# Substitutions in a minibinder against SWR1-complex protein 7

The starting design was an 81-residue minibinder whose two helices and connecting loop lay against a largely helical surface of SWR1-complex protein 7 from *Kluyveromyces lactis*. All structures and binding effects described here were computed, not measured.

Target sequence: MSTQNDSIALLLLQITLYHQQELAHADSSLSLDELLVEPIVDNTVVEKFTSHSMVQIYAPELAPLNIRSIKGLISDLFTNTNIQEPKNLITLANHYYSERLNYLQEEKIPELIQQMKDEYRKLAE

Starting design: GPEEEKELNEGLAEFLRLKKKVLAALDMMEYLIGMGFKTGIASDEINAEYLKHLEAVKQTVKDIHAAFMKVFKEKMAAARA

This is the structural model for those sequences.
């Protein structure tokens, strides 16, 4: 599993979630609880995601994707993410949030800090 | 001597390359925590604990860098004498 893919998945879920919150706030006929399970994926979501600097830098192959492809990515996240909680945008986003932050905190950063300490040790010898 | 200076500079370059990688990871972590607060995908207590750890790591990086640079300057001065 690529650490970049987890960050991109989290980004897509957060952009999508925030958009549903905006839609439900602007239109009282829309239920946020329903949108969390069946999100409206429109051009706003697509534009915010594909133009985002993280996509442009770390996943440029996703920048030209159209709305059907973005809907597919979101659908794949709902289908393929294994969590114990009922699946919605919040529980899915929390899963990737926790996995990514735990990875950075417990694995990536400690390894890099150890490499910095190793360079210090070489210098001081 | 020139060989010692070259070796010291190569070590500095590698150390700074690693520091840049740590800072980039910290920036990513900070961004993600900020979005966690904004979107409510985790509790404020959980987000605050990640942030507390992040700030502690920033201090560790500052301390390691200061220690490295102190020894580097001493070793470089000796190599140039």
């Amino acid at each position: 599993m690529s650490t970049q893919n987890d960050s991109i998945a989290l980004l897509l879920l957060q952009i999508t979630l925030y958009h549903q919150q905006e839609l439900a706030h602007a239109d009282s006929s829309l239920s946020l609880d329903e949108l969390l399970v069946e999100p409206i994926v429109d051009n706003t979501v697509v534009e915010k995601f594909t133009s985002h600097s993280m996509v442009q830098i770390y996943a440029p192959e996703l920048a030209p994707l159209n709305i059907r492809s973005i809907k597919g990515l979101i659908s794949d996240l709902f289908t393929n993410t294994n969590i114990q909680e009922p699946k919605n945008l919040i529980t899915l986003a929390n899963h990737y949030y926790s996995e990514r932050l735990n990875y950075l905190q417990e694995e990536k950063i400690p390894e890099l800090i150890q490499q910095m300490k190793d360079e210090y040790r070489k210098l001081a010898e | 001597g020139p060989e010692e200076e070259k070796e010291l500079n190569e070590g500095l370059a590698e150390f700074l390359r690693l520091k840049k990688k740590v800072l980039a990871a910290l920036d990513m972590m900070e961004y993600l925590i900020g979005m966690g607060f904004k979107t409510g995908i985790a509790s404020d207590e959980i987000n605050a604990e990640y942030l507390k750890h992040l700030e502690a790591v920033k201090q560790t990086v500052k301390d390691i860098h200061a220690a490295f640079m102190k020894v580097f300057k001493e070793k470089m001065a000796a190599a140039r004498a």

Binder helix 1 ran along target Met116, Leu112, Ile109 and Leu101 toward Met54 and Gln14. The loop sat against target Ala93, Asn94 and Tyr97, and helix 2 returned past target Gln105 to Tyr120 and Leu123. Each mutant was made from the current lead, initially this design, and compared with it.

## Histidine in place of Gly11, isoleucine in place of Thr39

Given these substitutions, the model expected diminished binding, and neither was kept. In helix 1, His11 only grazed the target, while Ile39 retained threonine's contact with target Leu17 and added Gln21. Nearby, binder Ile41 lost its contact with target Ala93 and its backbone hydrogen bond to Asn94, suggesting that the pair unsettled the loop.

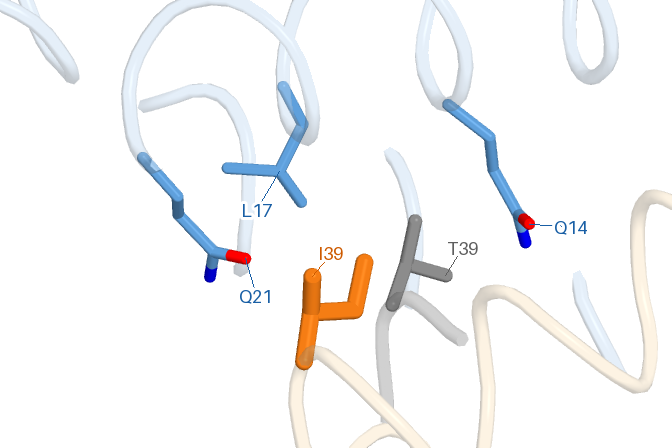
Isoleucine (orange) in place of Thr39 (gray), with target Gln14, Leu17 and Gln21 in blue. The close-ups each come from a single predicted structure, whose polar contacts are dashed; only those that persist from model to model count as bonds in the text.

## Leucine in place of Ile41, asparagine in place of His53

For this mutant, predicted binding improved, and it became the current lead. Leu41 kept the loop against target Ala93 and Tyr97 and also reached Gln14, while the backbone hydrogen bond to target Asn94 passed to binder Ala42. In helix 2, Asn53 formed a hydrogen bond to target Gln105 that histidine had lacked. Either leucine's different branching or the amide pairing could have been responsible.

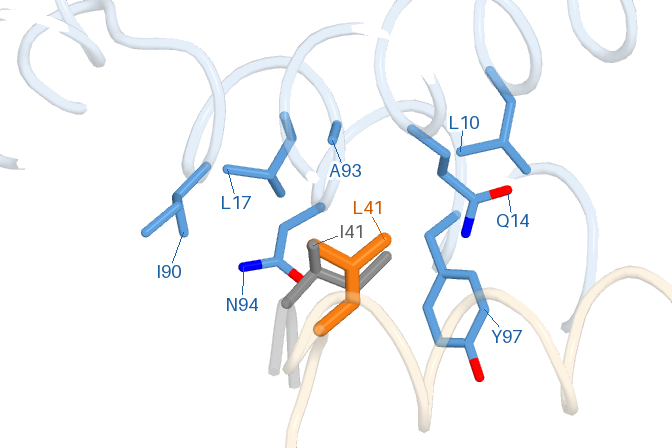
Leucine in place of Ile41, near target Gln14, Ala93, Asn94 and Tyr97.

## Phenylalanine in place of Lys21, valine in place of Asn47

Against this mutant, the current lead held a large advantage in predicted binding and was retained. Phe21 in helix 1 touched target Leu112, as lysine had. Val47 in helix 2 could not reproduce asparagine's hydrogen bond to target Tyr97 and made no steady target contact. Losing that anchor was a plausible cause, although removal of the lysine may also have mattered.

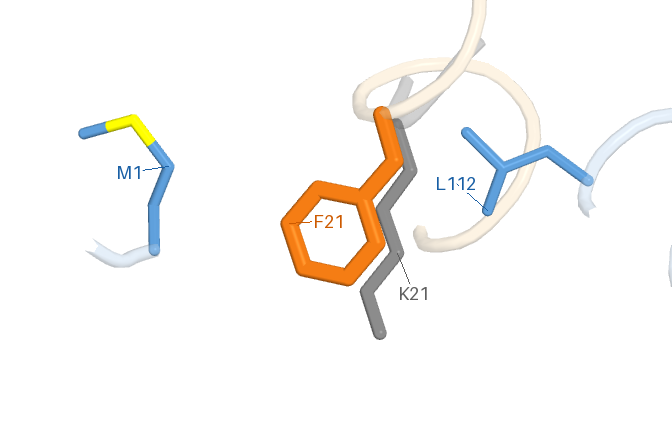
Phenylalanine in place of Lys21, with target Met1 and Leu112.

## Phenylalanine in place of Met29, glutamine in place of Leu41

This mutant was predicted to bind on par with the current lead and was not adopted. Phe29 in helix 1 added contacts with target Leu101 and Ile109. Gln41 hydrogen-bonded to target Gln14, Asn94 and the Ala93 backbone, but binder Ala42 lost its hold on target Asn94 and Tyr97. Gains and losses may have cancelled.

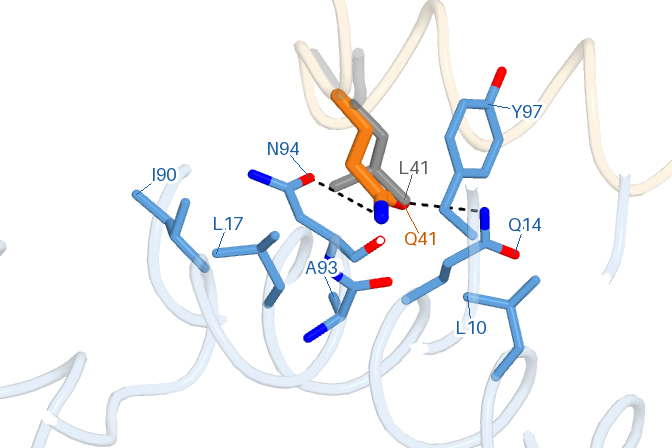
Glutamine in place of Leu41, among target Gln14, Ala93, Asn94 and Tyr97.

## Tyrosine in place of Met29, tryptophan in place of Lys38

With these helix 1 substitutions, binding was expected to diminish, so the current lead stood. Tyr29 reached target Leu101 and Ile109 and hydrogen-bonded to Gln105, and Trp38 rested on target Tyr18, which lysine had only brushed. However, binder Asn53 lost its own bond to target Gln105, and binder Val22 and Ala25 parted from target Ile113 and Ile109, respectively. The bulky rings may have gained contacts at the expense of existing ones.

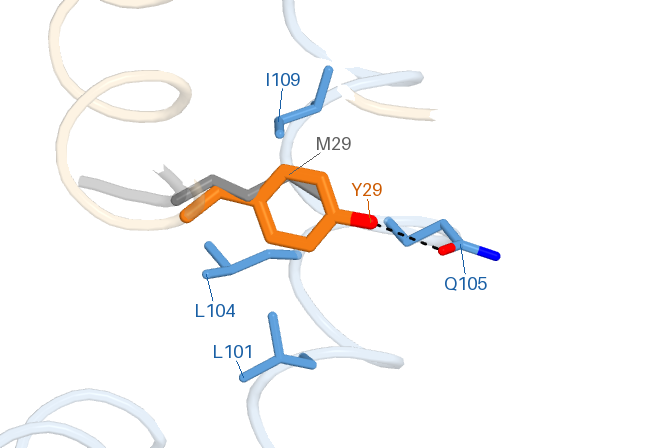
Tyrosine in place of Met29, with target Leu101, Leu104, Gln105 and Ile109.

## Glutamate in place of Met28, tyrosine in place of Phe68

Modelled binding improved for this mutant, and both substitutions were carried forward. In helix 1, methionine had lain against target Met54 and Tyr58. Glu28 touched target Met54 and Leu104, hydrogen-bonded to Ser7 and formed a salt bridge with Arg100. In helix 2, Tyr68 kept phenylalanine's contacts with target Glu119, Tyr120 and Leu123. The polar network was the more visible change, but this comparison did not separate the substitutions.

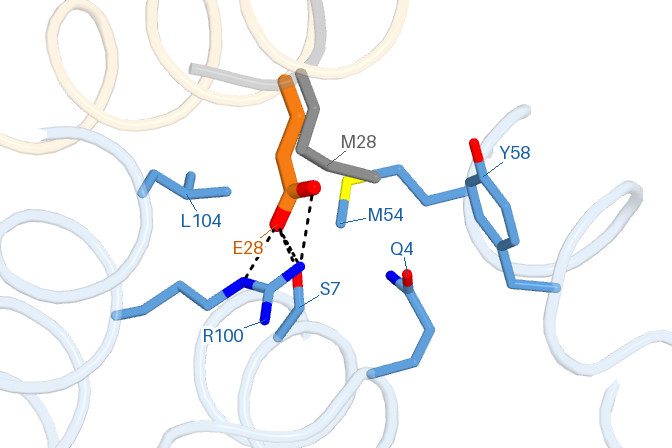
Glutamate in place of Met28, near target Ser7, Met54, Tyr58, Arg100 and Leu104.

## Histidine in place of Leu32

Compared with the current lead, this mutant had the advantage in predicted binding and replaced it. Leucine, in helix 1, had touched target Leu10 and Leu101. His32 instead lay against target Leu10, Leu11 and Met54, kept the backbone hydrogen bond to Gln14 and added one from its side chain. Its flat, polar ring apparently suited this partly hydrophobic site, through shape, hydrogen bonding or both.

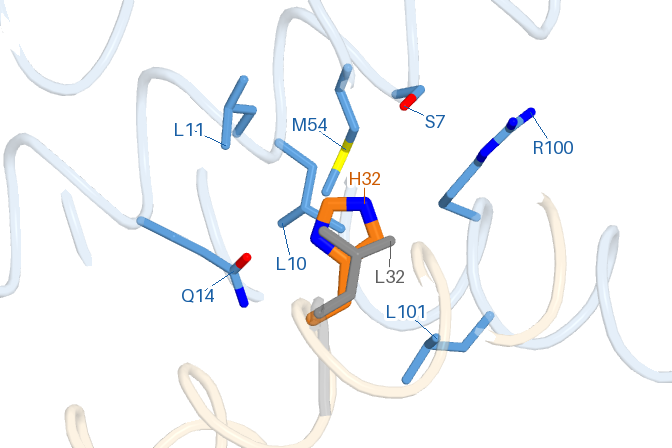
Histidine in place of Leu32, among target Leu10, Leu11, Gln14, Met54 and Leu101.

## Alanine in place of Val22, tyrosine in place of Phe72

The computed binding was about level with that of the current lead, which was retained. Ala22 in helix 1 still reached target Leu112 despite its smaller size. In helix 2, either ring at binder position 72 merely skimmed target Leu123, probably leaving the added hydroxyl little to contribute.

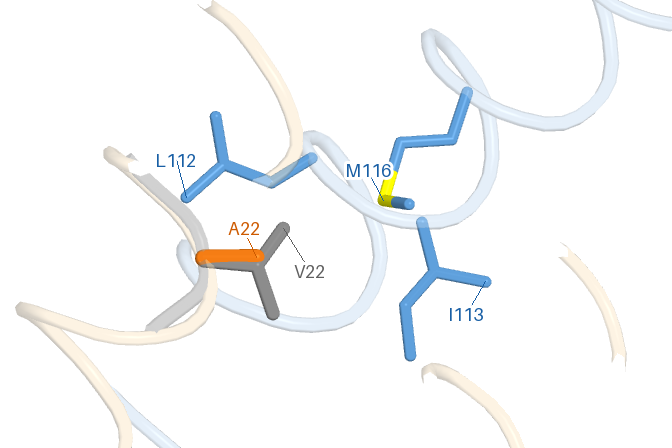
Alanine in place of Val22, with target Leu112, Ile113 and Met116.

## Methionine in place of Glu28

Given this reversion, the model expected essentially unaltered binding, and glutamate stayed. Met28 touched target Met54 and Tyr58 but gave up the hydrogen bonds to Ser7 and Tyr58 and the salt bridge with Arg100. That network therefore seemed dispensable, at least with binder His32 present, perhaps because the cost of stripping water from a carboxylate offset its bonds.

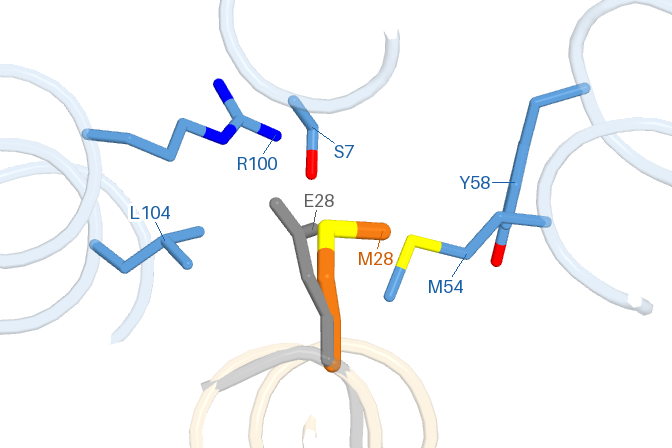
Methionine in place of Glu28, with target Ser7, Met54, Tyr58, Arg100 and Leu104.

## Valine in place of Lys19, phenylalanine in place of Tyr50

For this mutant, predicted binding persisted largely unchanged, and neither substitution was kept. The shorter Val19 in helix 1 scarcely reached target Met116, on which lysine had rested. Phe50 in helix 2 lost the hydrogen bond to target Asn102 and the contact with Tyr97 but stayed against Leu101 and Gln105, suggesting that the ring alone sufficed.

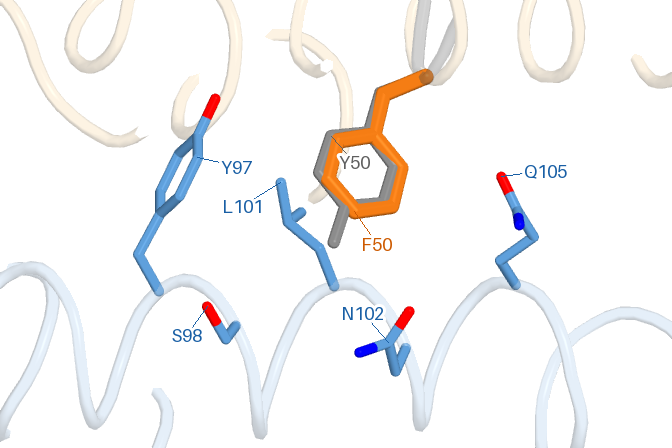
Phenylalanine in place of Tyr50, near target Tyr97, Leu101, Asn102 and Gln105.

## Alanine in place of Val22, phenylalanine in place of His32

This mutant tied with the current lead in modelled binding and was set aside. Ala22 again kept its contact with target Leu112. Phe32 lost the side-chain hydrogen bond to target Gln14 but retained Leu10, Leu11 and Met54 and added Ser7 and Arg100. Histidine's earlier benefit may thus have come from ring shape, or phenylalanine's wider contact may have compensated for the missing bond.

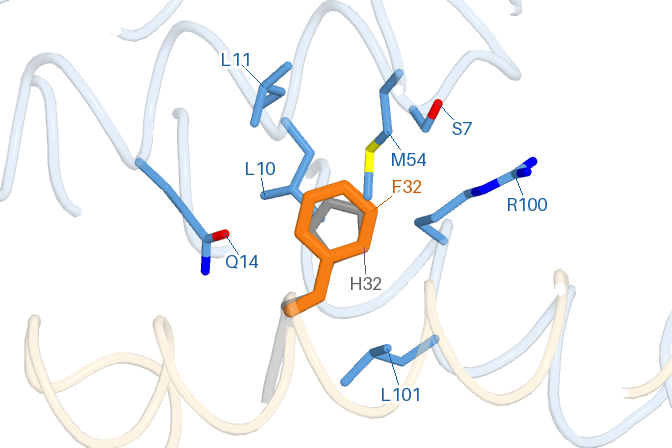
Phenylalanine in place of His32, among target Ser7, Leu10, Leu11, Gln14, Met54 and Arg100.

## Glutamine in place of Ile64, tyrosine in place of Lys75

This helix 2 mutant was expected to bind about as tightly as the current lead, which stood. Gln64 met target Met116 and Lys117, as isoleucine had. Tyr75 stayed against target Leu123 without lysine's hydrogen bond to its backbone. Both sites appeared tolerant of different chemistry.

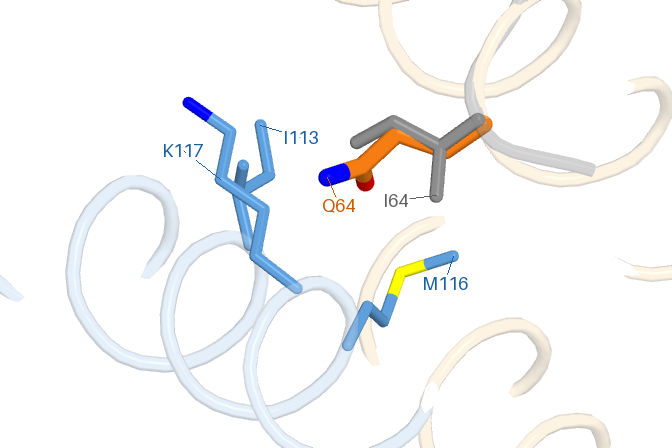
Glutamine in place of Ile64, with target Ile113, Met116 and Lys117.

## Isoleucine in place of Ala67, tryptophan in place of Val71

Given these larger helix 2 residues, the model expected little change in binding, and they were not adopted. Ile67 touched target Tyr120, like alanine, while Trp71 kept target Tyr120 and Leu123 but lost Ala124. The extra bulk found no new partners, which may explain the tie.

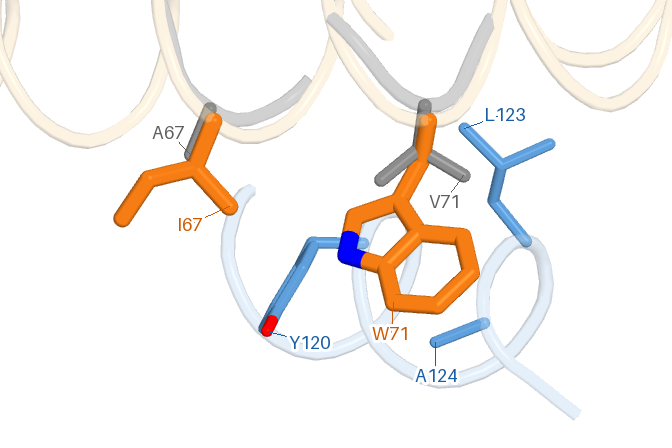
Tryptophan in place of Val71 and isoleucine in place of Ala67, with target Tyr120, Leu123 and Ala124.

## Methionine in place of Glu28, lysine in place of Val71

For this mutant, computed binding remained about the same, leaving the current lead in place. Met28 again gave up glutamate's polar bonds while staying against target Met54 and Tyr58. Lys71 lost target Tyr120 but still touched Leu123 and Ala124, presumably through its aliphatic stem.

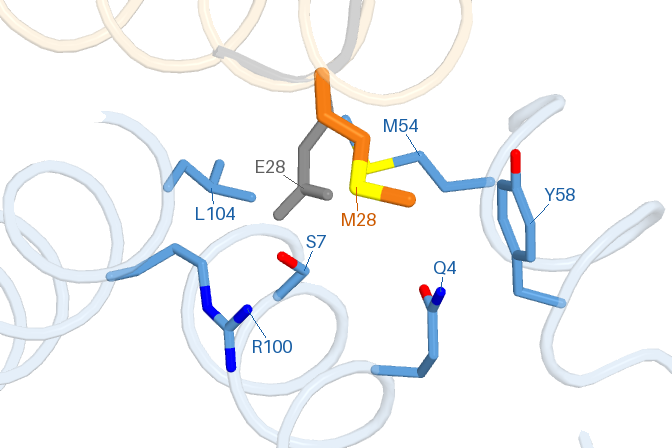
Methionine in place of Glu28, near target Ser7, Met54, Tyr58 and Arg100.

## Final design and the target's preferences

The best design overall carried glutamate in place of Met28, histidine in place of Leu32, leucine in place of Ile41, asparagine in place of His53 and tyrosine in place of Phe68. Its predicted binding was far better than that of the starting design, and its interface was modelled with confidence.

Final design: GPEEEKELNEGLAEFLRLKKKVLAALDEMEYHIGMGFKTGLASDEINAEYLKNLEAVKQTVKDIHAAYMKVFKEKMAAARA

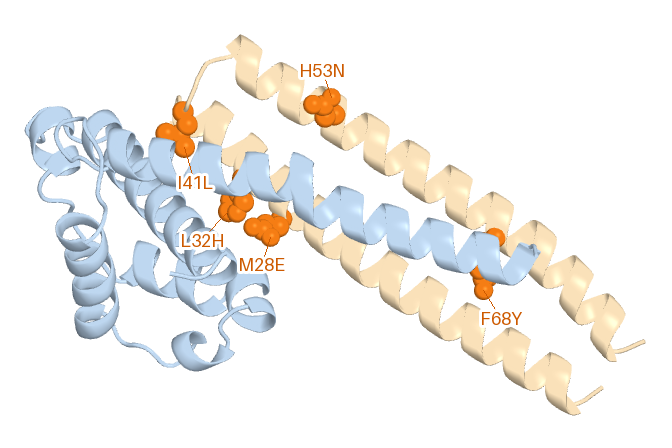
The final complex, with the target pale blue, the binder pale orange and side chains that differ from the start as orange spheres.

The predictions favored a largely nonpolar binder face, including Phe15, Leu18, Leu26, Met29 and Ile33, along the target stretch from Leu101 to Met116, with an aromatic residue at binder position 68 against target Tyr120 and Leu123. The clearest single preference was for a ring over leucine at binder position 32, beside target Leu10, Leu11 and Met54. Leucine at binder position 41 and a hydrogen-bonding amide at 53 were favored as a pair. Binder position 28 accepted glutamate or methionine, and positions 19, 22, 50, 64, 67, 71, 72 and 75 tolerated the alternatives tried.

The changes to avoid were tested only in pairs. The predictions most strongly disfavored phenylalanine at binder position 21 with valine at 47, which argued for keeping a hydrogen-bonding partner for target Tyr97. They also disfavored histidine at binder position 11 with isoleucine at 39, and tyrosine at 29 with tryptophan at 38, where added bulk coincided with the loss of existing hydrogen bonds to target Asn94 and Gln105, respectively.